# Mutating an antibody Fv against a GIY-YIG nuclease family protein

The surface covered by the antibody ran across exposed strands and the neighboring helices of a GIY-YIG nuclease family protein from Flavobacteriaceae. It offered aromatic and aliphatic side chains, accessible backbone, a lysine and several acidic residues.

Target sequence: MPYCYILYSPSKNTYYTGFTQTDLTDRISKHNSGFYDKTYSSYCNDWTLYLSIECNDVNQAIKIEKHIKRMKSKVYITNLKKYPEMVDKLLDL

Starting Fv: VH: QVQLVQSGAEVKKPGASVKVSCKASGYTFTHYSMHWVRQAPGQGLEWMGEIKPKSGTTNYNEKFKSRVTMTRDTSTSTVYMELSSLRSEDTAVYYCARNSHYSLGDLWGQGTTVTVSS VL: DIQMTQSPSSLSASVGDRVTITCRASQGIITLLAWYQQKPGKAPKLLIYSAFFLETGVPSRFSGSGSGTDFTFTISSLQPEDIATYYCQQRYSKPYTFGQGTKLEIK

The predicted pose of the binder on its target:
């Protein structure tokens, strides 16, 4: 099941955009446990799911992820929730 | 005017089947999965399963898997839930709910009361 | 299946009171928990997703916290329109199970 997902860290007030071909819950656990401990000693271990866009295939998930990352904007990310038509446009890419 | 409108109340005998419809309007039907949740009188909420309108792919709660069928018609933006071999304990209000990518269950139908009595 | 246990099953409080409801999962669910409000004869309404995000249009007096197995839902200052039954739901693994509900009444 391919997803493009956005995580949020309350402690750091920051977002992370990724994609996965596998179980989303396993991916979130990886972000919070082993992976972030090695990359960020005490930086982010409180990732929570902000948005999950279920995609038809992995290519769509990658396109959407790249588009969101290209924006480099917290405002864009918060607007994805506020304006549902923005997610609809991403799904039509 | 984003809404989900469900079919009307049903009264059924044990052993019969019921098919509840849920018509979506005001949004792109194929972008969001649809869930079915039921509530017996005076009881809590029970997740029955989901359907992805674009592919027609379903995931059922094992409790209902042998008796439930979820389908959709993309031309009418409608999902259907059919429950067969009805029992008195299937008496409940049945809800459809949209699964939003940015929030879970942000839109619900008004509910369909199904009464199973002999 | 993941069991969700809410506490208390019912409570009465006065307008202006702080109200707290808890939800415990039978196994870790990260933060994949939602809170719903249901008024008699109406469909449930999503208030909170991923344990603490408010759904659009939900008043700021509602909040949620927790991770793993223990979750808390709070109404900071109870209003008359908050009379309802409140449900938690885990979204970690299917079937997406609900708590048994907490009936909130105003004295």
């Amino acid at each position: 099941m391919p997803y493009c997902y956005i995580l949020y860290s309350p402690s750091k007030n920051t977002y992370y955009t990724g994609f996965t071909q596998t179980d989303l819950t396993d991916r979130i656990s990886k972000h919070n446990s082993g992976f972030y401990d090695k990359t960020y000693s005490s930086y982010c271990n409180d990732w929570t799911l902000y948005l999950s866009i279920e995609c038809n295939d992995v290519n769509q998930a990658i396109k959407i992820e790249k588009h969101i990352k290209r924006m480099k904007s917290k405002v864009y990310i918060t607007n994805l929730k506020k304006y549902p038509e923005m997610v609809d446009k991403l799904l039509d890419l | 005017q984003v809404q989900l409108v469900q079919s009307g109340a049903e009264v059924k005998k044990p052993g019969a089947s019921v098919k509840v419809s849920c018509k979506a309007s005001g949004y792109t039907f194929t972008h969001y999965s649809m869930h079915w949740v039921r509530q017996a009188p005076g009881q809590g909420l029970e997740w029955m399963g989901e359907i992805k309108p674009k592919s027609g792919t379903t995931n059922y709660n094992e409790k209902f898997k042998s008796r439930v069928t979820m389908t959709r018609d993309t031309s009418t933006s409608t999902v259907y839930m059919e429950l067969s071999s009805l029992r008195s304990e299937d008496t409940a209000v049945y809800y459809c709910a949209r699964n939003s990518h940015y929030s879970l269950g942000d839109l619900w139908g008004q509910g369909t009361t199904v009464t199973v009595s002999s | 299946d993941i069991q969700m246990t809410q506490s208390p099953s019912s409570l009465s409080a006065s307008v202006g009171d702080r109200v707290t409801i808890t939800c415990r999962a039978s196994q870790g669910i990260i933060t994949l928990l939602a809170w719903y409000q249901q008024k008699p004869g109406k469909a449930p309404k999503l208030l909170i997703y991923s344990a603490f995000f408010l759904e659009t249009g939900v008043p700021s007096r509602f909040s949620g916290s927790g991770s793993g197995t223990d979750f808390t839902f709070t109404i900071s200052s109870l209003q008359p329109e908050d009379i309802a039954t409140y449900y938690c739901q885990q979204r970690y693994s299917k079937p997406y199970t609900f708590g048994q509900g907490t009936k909130l009444e105003i004295k």

All structures were computer models, and their binding outcomes were predicted, not measured. Residues were numbered sequentially along each chain, not by an antibody convention. Each mutant was built from and compared with the incumbent, the best design so far.

## Mutant 1

Heavy-chain Y102D replaced a CDR-H3 ring that packed against target L51 and K81. The mutant was predicted to engage the target less strongly than the incumbent did. D102 formed a salt bridge with K81, but the packing disappeared, as did a hydrogen bond from the light-chain L54 backbone to K81. The ion pair perhaps failed to repay the cost of stripping water from a carboxylate.

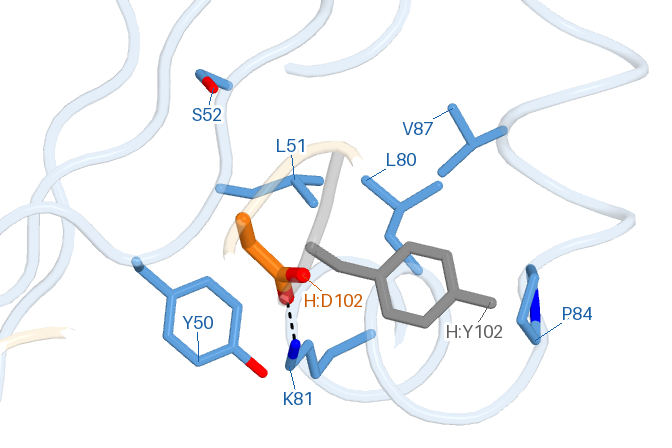
Heavy-chain Y102D near target L51 and K81, with the old side chain gray, the new one orange and target residues blue. Throughout, dashed lines are the polar contacts of just the one model drawn; some don't hold up in repeat predictions, and the text doesn't count them.

## Mutant 2

Heavy-chain H31T altered a CDR-H1 histidine that hydrogen-bonded to target D88 and D92 and packed against D88 and L91. In silico, affinity declined sharply. Threonine only grazed D88 and L91, and heavy-chain K54 lost contact with target N56. The shorter side chain probably could not bridge the aspartates.

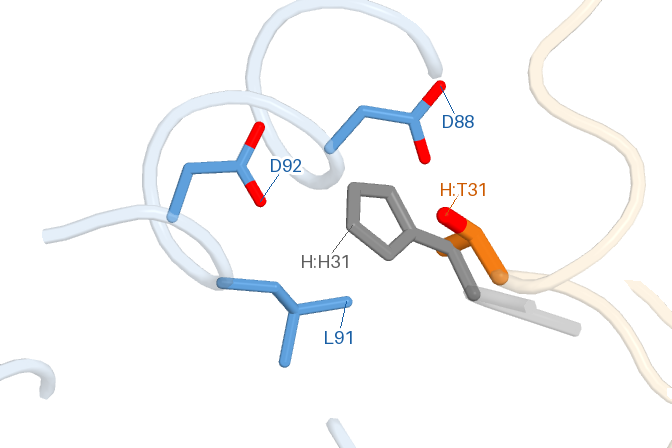
Heavy-chain H31T beside target D88, L91 and D92.

## Mutant 3

Light-chain I30L, L32F, S50R and F52M were combined. I30 had packed against target I28 and S29, L32 against T25 and L49, and F52 against Y8, P10 and T48; S50 had hydrogen-bonded to the L49 backbone. Predicted binding trailed the incumbent's by far. Modelling found no reliable binding arrangement, so no single mutation could be blamed.

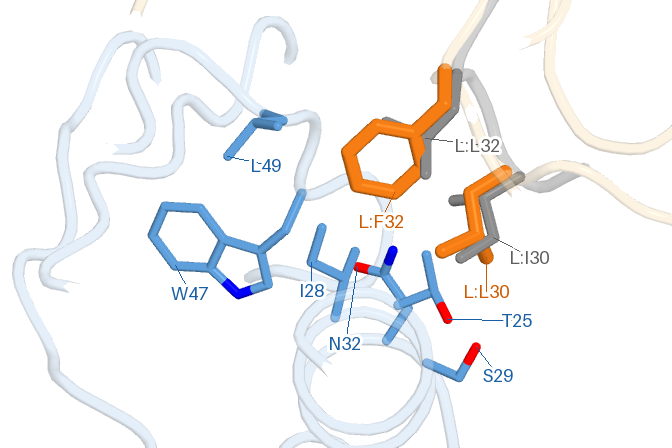
Light-chain I30L and L32F, overlaid on the incumbent's pose, near target T25, I28 and L49.

## Mutant 4

Heavy-chain T28S, H31T and Y32G accompanied light-chain F53V. T28 had brushed target D88, H31 and Y32 had hydrogen-bonded to it, and F53 had rested on target Y8, T48 and Y50. The set appeared to hurt modelled binding badly. Its placement was uncertain, and H31T had already been costly alone.

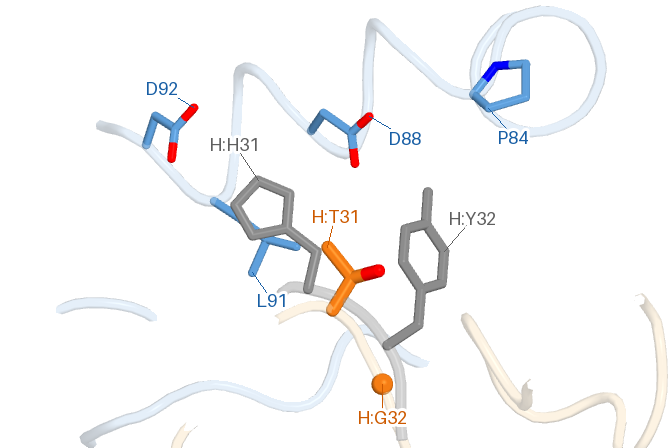
Heavy-chain H31T and Y32G, overlaid on the incumbent's pose, near target D88 and D92.

## Mutant 5

Heavy-chain H31I put a hydrocarbon side chain in place of the histidine bonded to target D88 and D92. The mutant showed greatly reduced predicted binding and no dependable pose. Isoleucine cannot donate side-chain hydrogen bonds, so, as with threonine, losing the link between the aspartates was the likely cause.

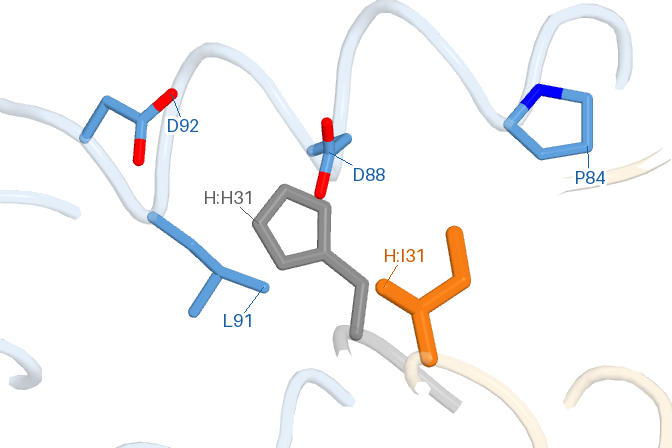
Heavy-chain H31I near target D88, L91 and D92.

## Mutant 6

Heavy-chain S33Y joined light-chain I30V, Y49H and F53I. S33 had lightly touched target E54, while I30 had met target I28 and S29, framework Y49 had met K81, and F53 had met Y8, T48 and Y50. The computed verdict was a large loss. No trustworthy complex emerged, leaving the cause unresolved.

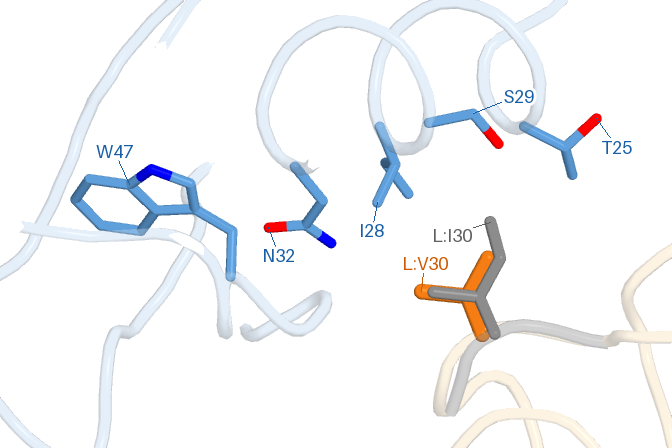
Light-chain I30V, overlaid on the incumbent's pose, near target I28 and S29.

## Mutant 7

Heavy-chain H31Y and K54R came with light-chain F52N. The original residues had contacted, respectively, the target's D88/D92 pair, N56 and the Y8/P10/T48 patch. The mutant was predicted to engage the target far less strongly than the incumbent, and its orientation was unsettled. Losing the histidine or the phenylalanine's nonpolar surface could have contributed.

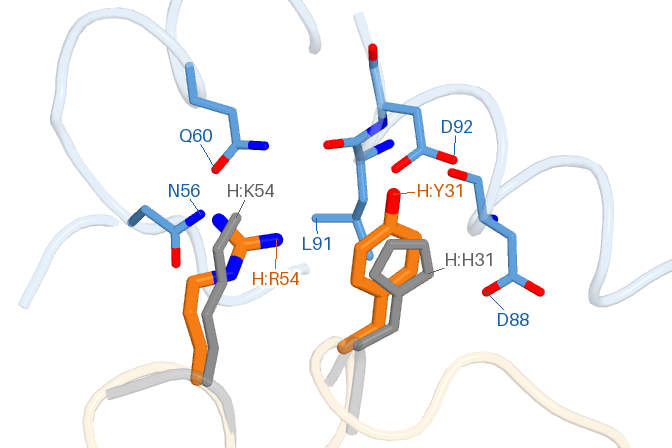
Heavy-chain H31Y and K54R, overlaid on the incumbent's pose, near target N56, D88 and D92.

## Mutant 8

Light-chain S50I replaced the CDR-L2 serine that hydrogen-bonded to the backbone of target L49. In silico, affinity fell steeply, and no credible pose was obtained. A small hydroxyl-bearing residue probably suited this close approach to the strand, whereas isoleucine added bulk and could not make the bond.

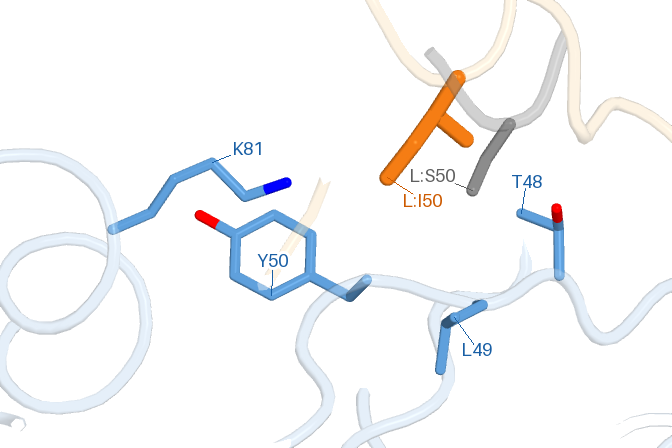
Light-chain S50I beside target T48, L49 and Y50.

## Mutant 9

Light-chain Y92S removed a CDR-L3 ring that packed against target T25. Predicted binding surpassed that of the incumbent. The S92 backbone hydrogen-bonded to T25, and heavy-chain S33 gained a hydrogen bond to target E54. The smaller residue may have let the Fv settle more favorably. This mutant became the incumbent.

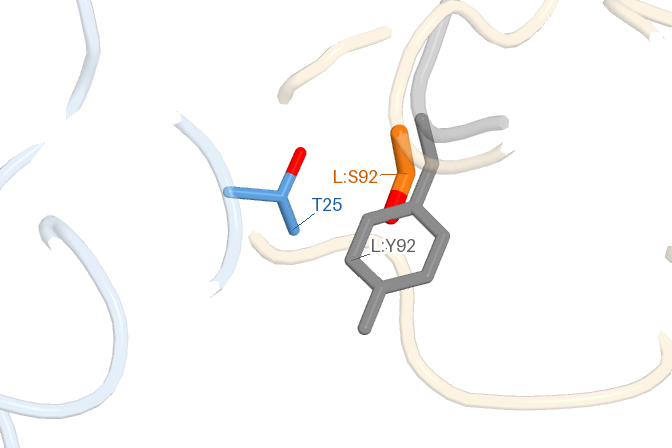
Light-chain Y92S beside target T25.

## Mutant 10

Heavy-chain S33F was combined with light-chain Y49F and L54G. S33 had hydrogen-bonded to target E54, while the Y49 side chain and L54 backbone had bonded to target K81. The combination appeared to weaken modelled binding severely. F33 packed against target M1 and E54, F49 still packed against K81, and G54 kept the backbone bond. The lost hydroxyls at positions 33 and 49 were plausible, unseparated causes.

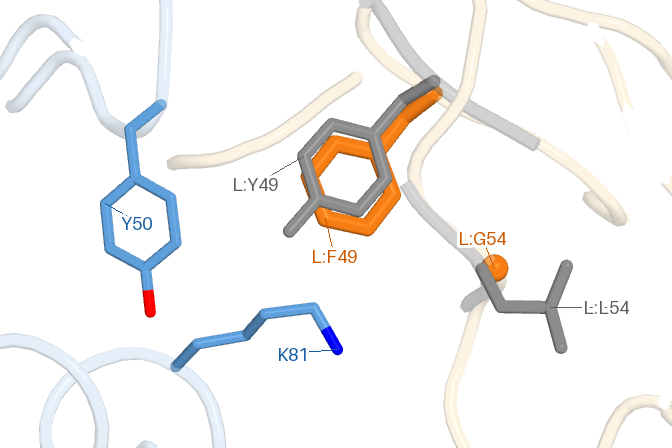
Light-chain Y49F and L54G near target Y50 and K81.

## Mutant 11

Heavy-chain Y32K, S33H and H101D accompanied light-chain S50I. The old residues had hydrogen-bonded to target D88, E54, S52 and L49, respectively, and H101 had also packed against L51 and V87. The mutant showed much poorer predicted binding, with no secure placement. S50I had been damaging alone, and an aspartate near target D88 may have added repulsion.

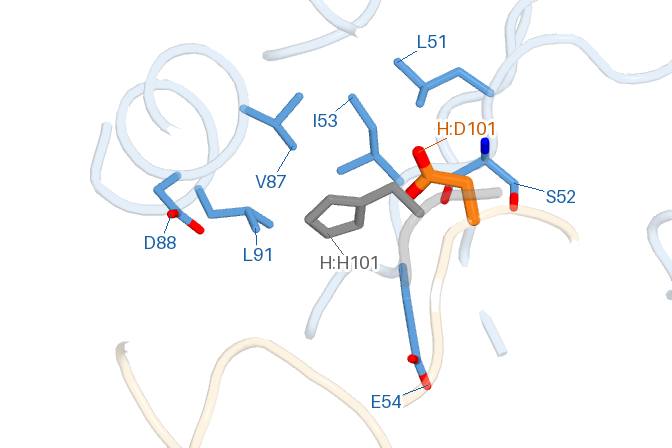
Heavy-chain H101D, overlaid on the incumbent's pose, near target S52, V87 and D88.

## Mutant 12

Light-chain T31I, Y49L, F52V and F53I made four positions aliphatic. T31 had hydrogen-bonded to target T48 and Y49 to K81, while the phenylalanines had covered target Y8, P10, T48 and Y50. The prediction was a heavy loss. No convincing pose emerged, but branched side chains may have been poor substitutes for broad rings.

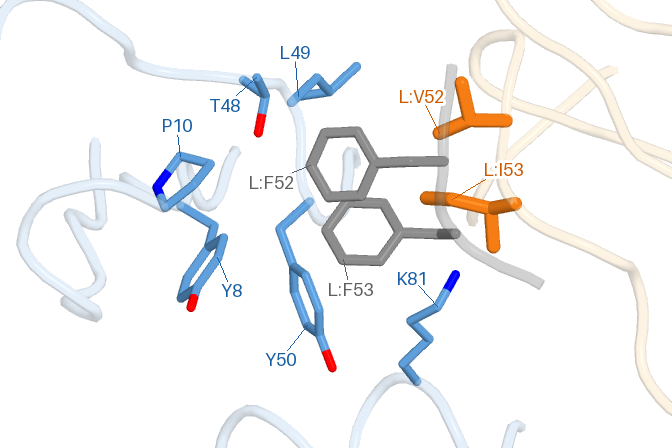
Light-chain F53I and F52V near target Y8, P10 and Y50.

## Mutant 13

Heavy-chain Y32V and S33G joined light-chain Y49W and S92N. The replaced residues had hydrogen-bonded to target D88, E54, K81 and T25, respectively. The mutant was expected to engage the target much more weakly than the incumbent. Its geometry was too uncertain to explain the decline.

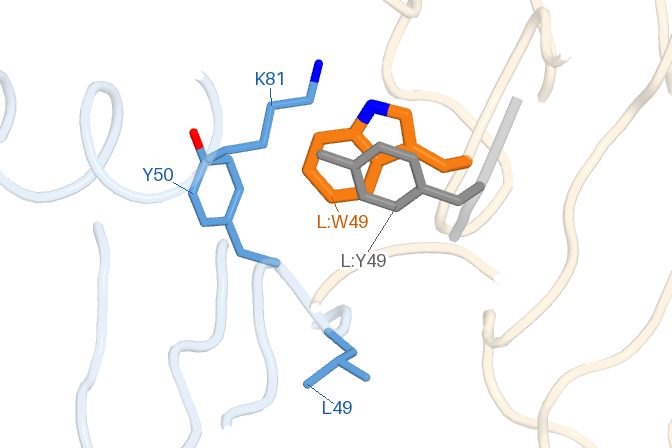
Light-chain Y49W near target L49, Y50 and K81.

## Mutant 14

Heavy-chain H31Y came with light-chain L32G, S50D and F52V. H31 had bridged target D88 and D92, L32 had packed against target T25 and L49, S50 had bonded to the L49 backbone, and F52 had covered Y8, P10 and T48. In silico, affinity dropped markedly, without a reliable complex. Positions 31 and 50 had each proved sensitive alone, so either could have contributed.

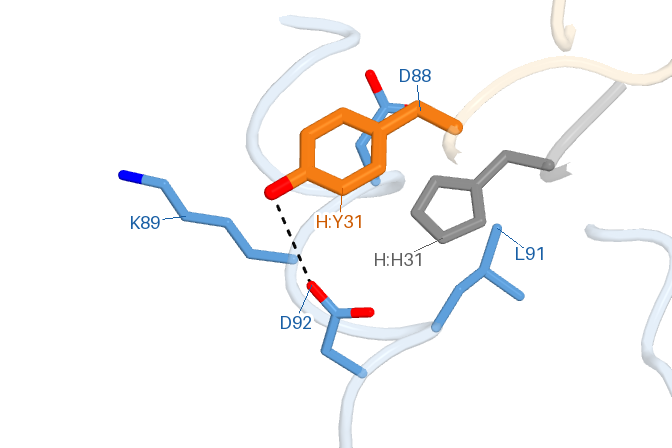
Heavy-chain H31Y near target D88, L91 and D92.

## Mutant 15

Heavy-chain Y102S shortened the tyrosine that now packed against target L51. Predicted binding resembled that of the incumbent, which was retained. S102 hydrogen-bonded to and packed against target K81, and light-chain E55 gained a salt bridge to that lysine. The ring thus seemed dispensable, suggesting that the earlier aspartate had suffered from its charge.

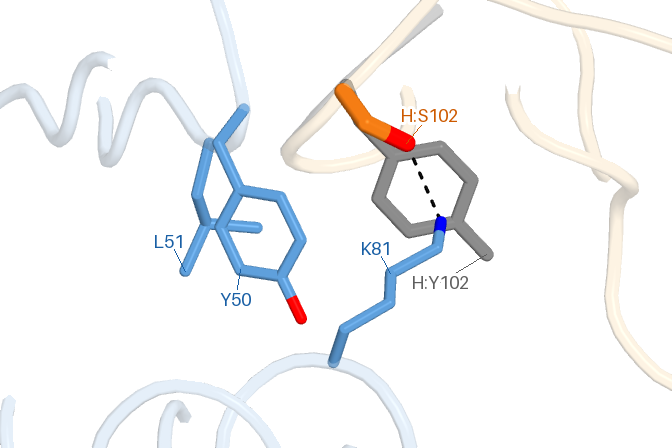
Heavy-chain Y102S near target Y50, L51 and K81.

## Mutant 16

Light-chain L32Q, S50I and R91L changed residues around target L49. L32 had packed against it and T25, S50 had bonded to its backbone, and R91 had skimmed T25, L49 and S52. The set appeared to impair modelled binding greatly and gave no well-defined pose. S50I might have sufficed to cause this, obscuring the other effects.

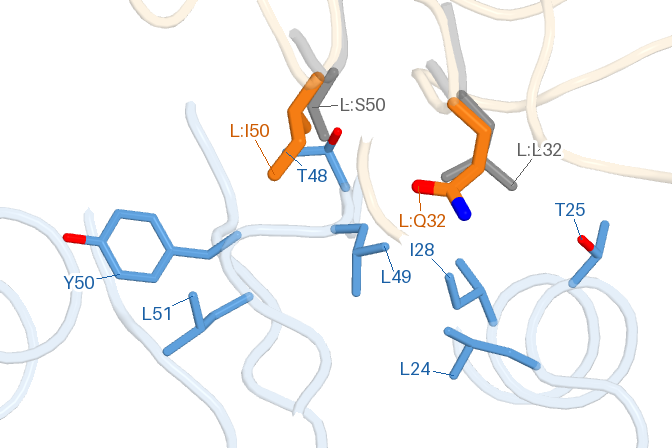
Light-chain L32Q and S50I, overlaid on the incumbent's pose, near target T25 and L49.

## Mutant 17

Heavy-chain K54H, H101R and Y102S accompanied light-chain I30L. K54 had touched target N56; H101, target L51, S52 and V87; Y102, target L51; and I30, target T25 and I28. The mutant showed improved predicted binding and became the incumbent.

R101 kept the backbone pairing with S52 and the packing against L51 and V87, adding a salt bridge to target D88 and a hydrogen bond to the P84 backbone. H54 still met N56, and L30 packed against I28 and S29. Heavy-chain S102 and light-chain E55 engaged target K81, while heavy-chain Y32 lost its bond to D88. Arginine's reach and charge offered a plausible explanation, although H101R was never tested alone.

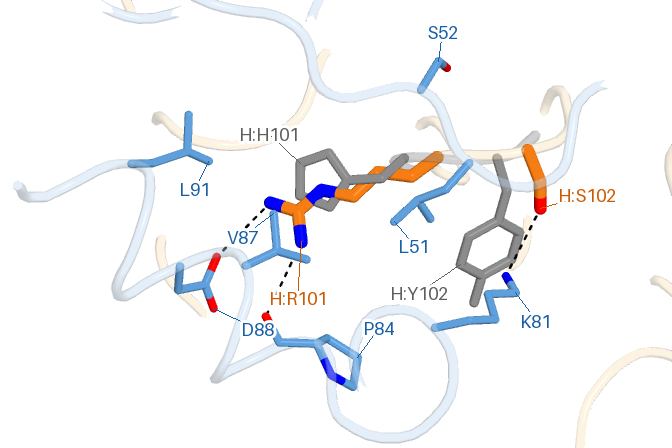
Heavy-chain H101R and Y102S near target S52, K81, P84 and D88.

## Mutant 18

Heavy-chain Y32R joined light-chain T31S and R91F. Y32 now only brushed target P84 and D88, T31 packed against target T48, and R91 skimmed T25, L49 and S52. The computed verdict was a gain, and the mutations were kept.

All three new side chains made only glancing contact, which did not explain the improvement. Elsewhere, the heavy-chain S33 backbone gained a hydrogen bond to target E54, and heavy-chain S102 gained one to the target Y50 backbone. Heavy-chain R101 lost its bond to P84, and light-chain L30 left S29. The benefit may have been indirect.

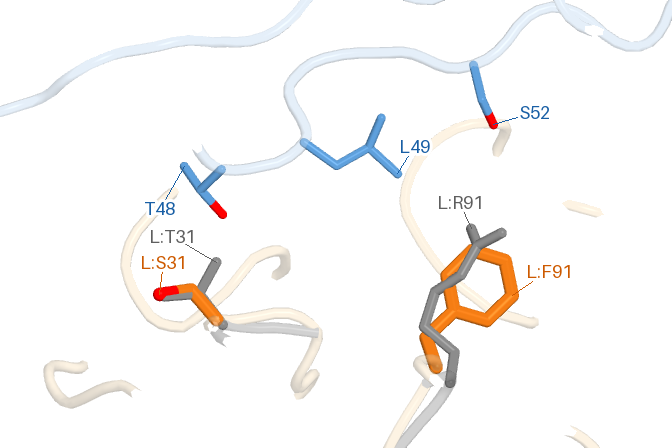
Light-chain R91F and T31S near target T48, L49 and S52.

## What the predictions favored

Mutant 18 was the best design overall, with a confidently modelled interface and far better predicted binding than the starting Fv. It carried heavy-chain Y32R, K54H, H101R and Y102S, and light-chain I30L, T31S, R91F and Y92S.

Final sequence: VH: QVQLVQSGAEVKKPGASVKVSCKASGYTFTHRSMHWVRQAPGQGLEWMGEIKPHSGTTNYNEKFKSRVTMTRDTSTSTVYMELSSLRSEDTAVYYCARNSRSSLGDLWGQGTTVTVSS VL: DIQMTQSPSSLSASVGDRVTITCRASQGILSLLAWYQQKPGKAPKLLIYSAFFLETGVPSRFSGSGSGTDFTFTISSLQPEDIATYYCQQFSSKPYTFGQGTKLEIK

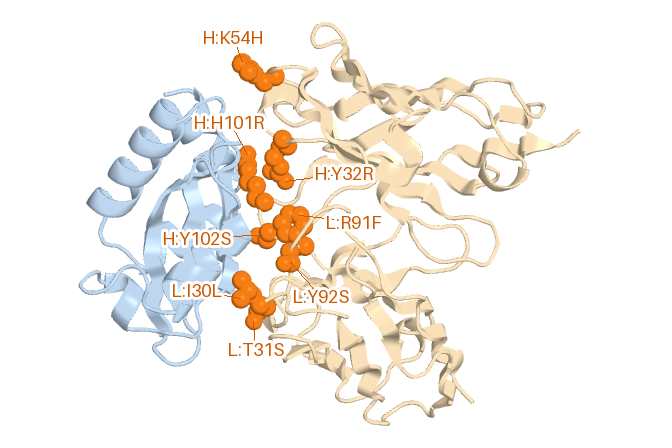
The final complex, with the target pale blue, the binder pale orange and side chains that differ from the start as orange spheres.

At the target's acidic helix, the predictions favored heavy-chain H31 bridging D88 and D92, alongside a long, positive residue at heavy-chain 101 that reached D88 while its backbone paired with target S52. Along the strand, they favored small hydroxyl-bearing residues, with light-chain S50 bonding to target L49 and heavy-chain S33 to E54. Serine also suited light-chain 92, beside target T25, and was tolerated at heavy-chain 102.

The best model kept light-chain F52 and F53 over target Y8, P10 and Y50, leucines at light-chain 30 and 32 against target I28, T25 and L49, and light-chain Y49 and E55 around target K81. These preferences were less certain, since none was tested singly.

The clearest changes to avoid were threonine or isoleucine at heavy-chain 31, isoleucine at light-chain 50 and, less severely, aspartate at heavy-chain 102, where a new salt bridge was not enough to preserve predicted binding.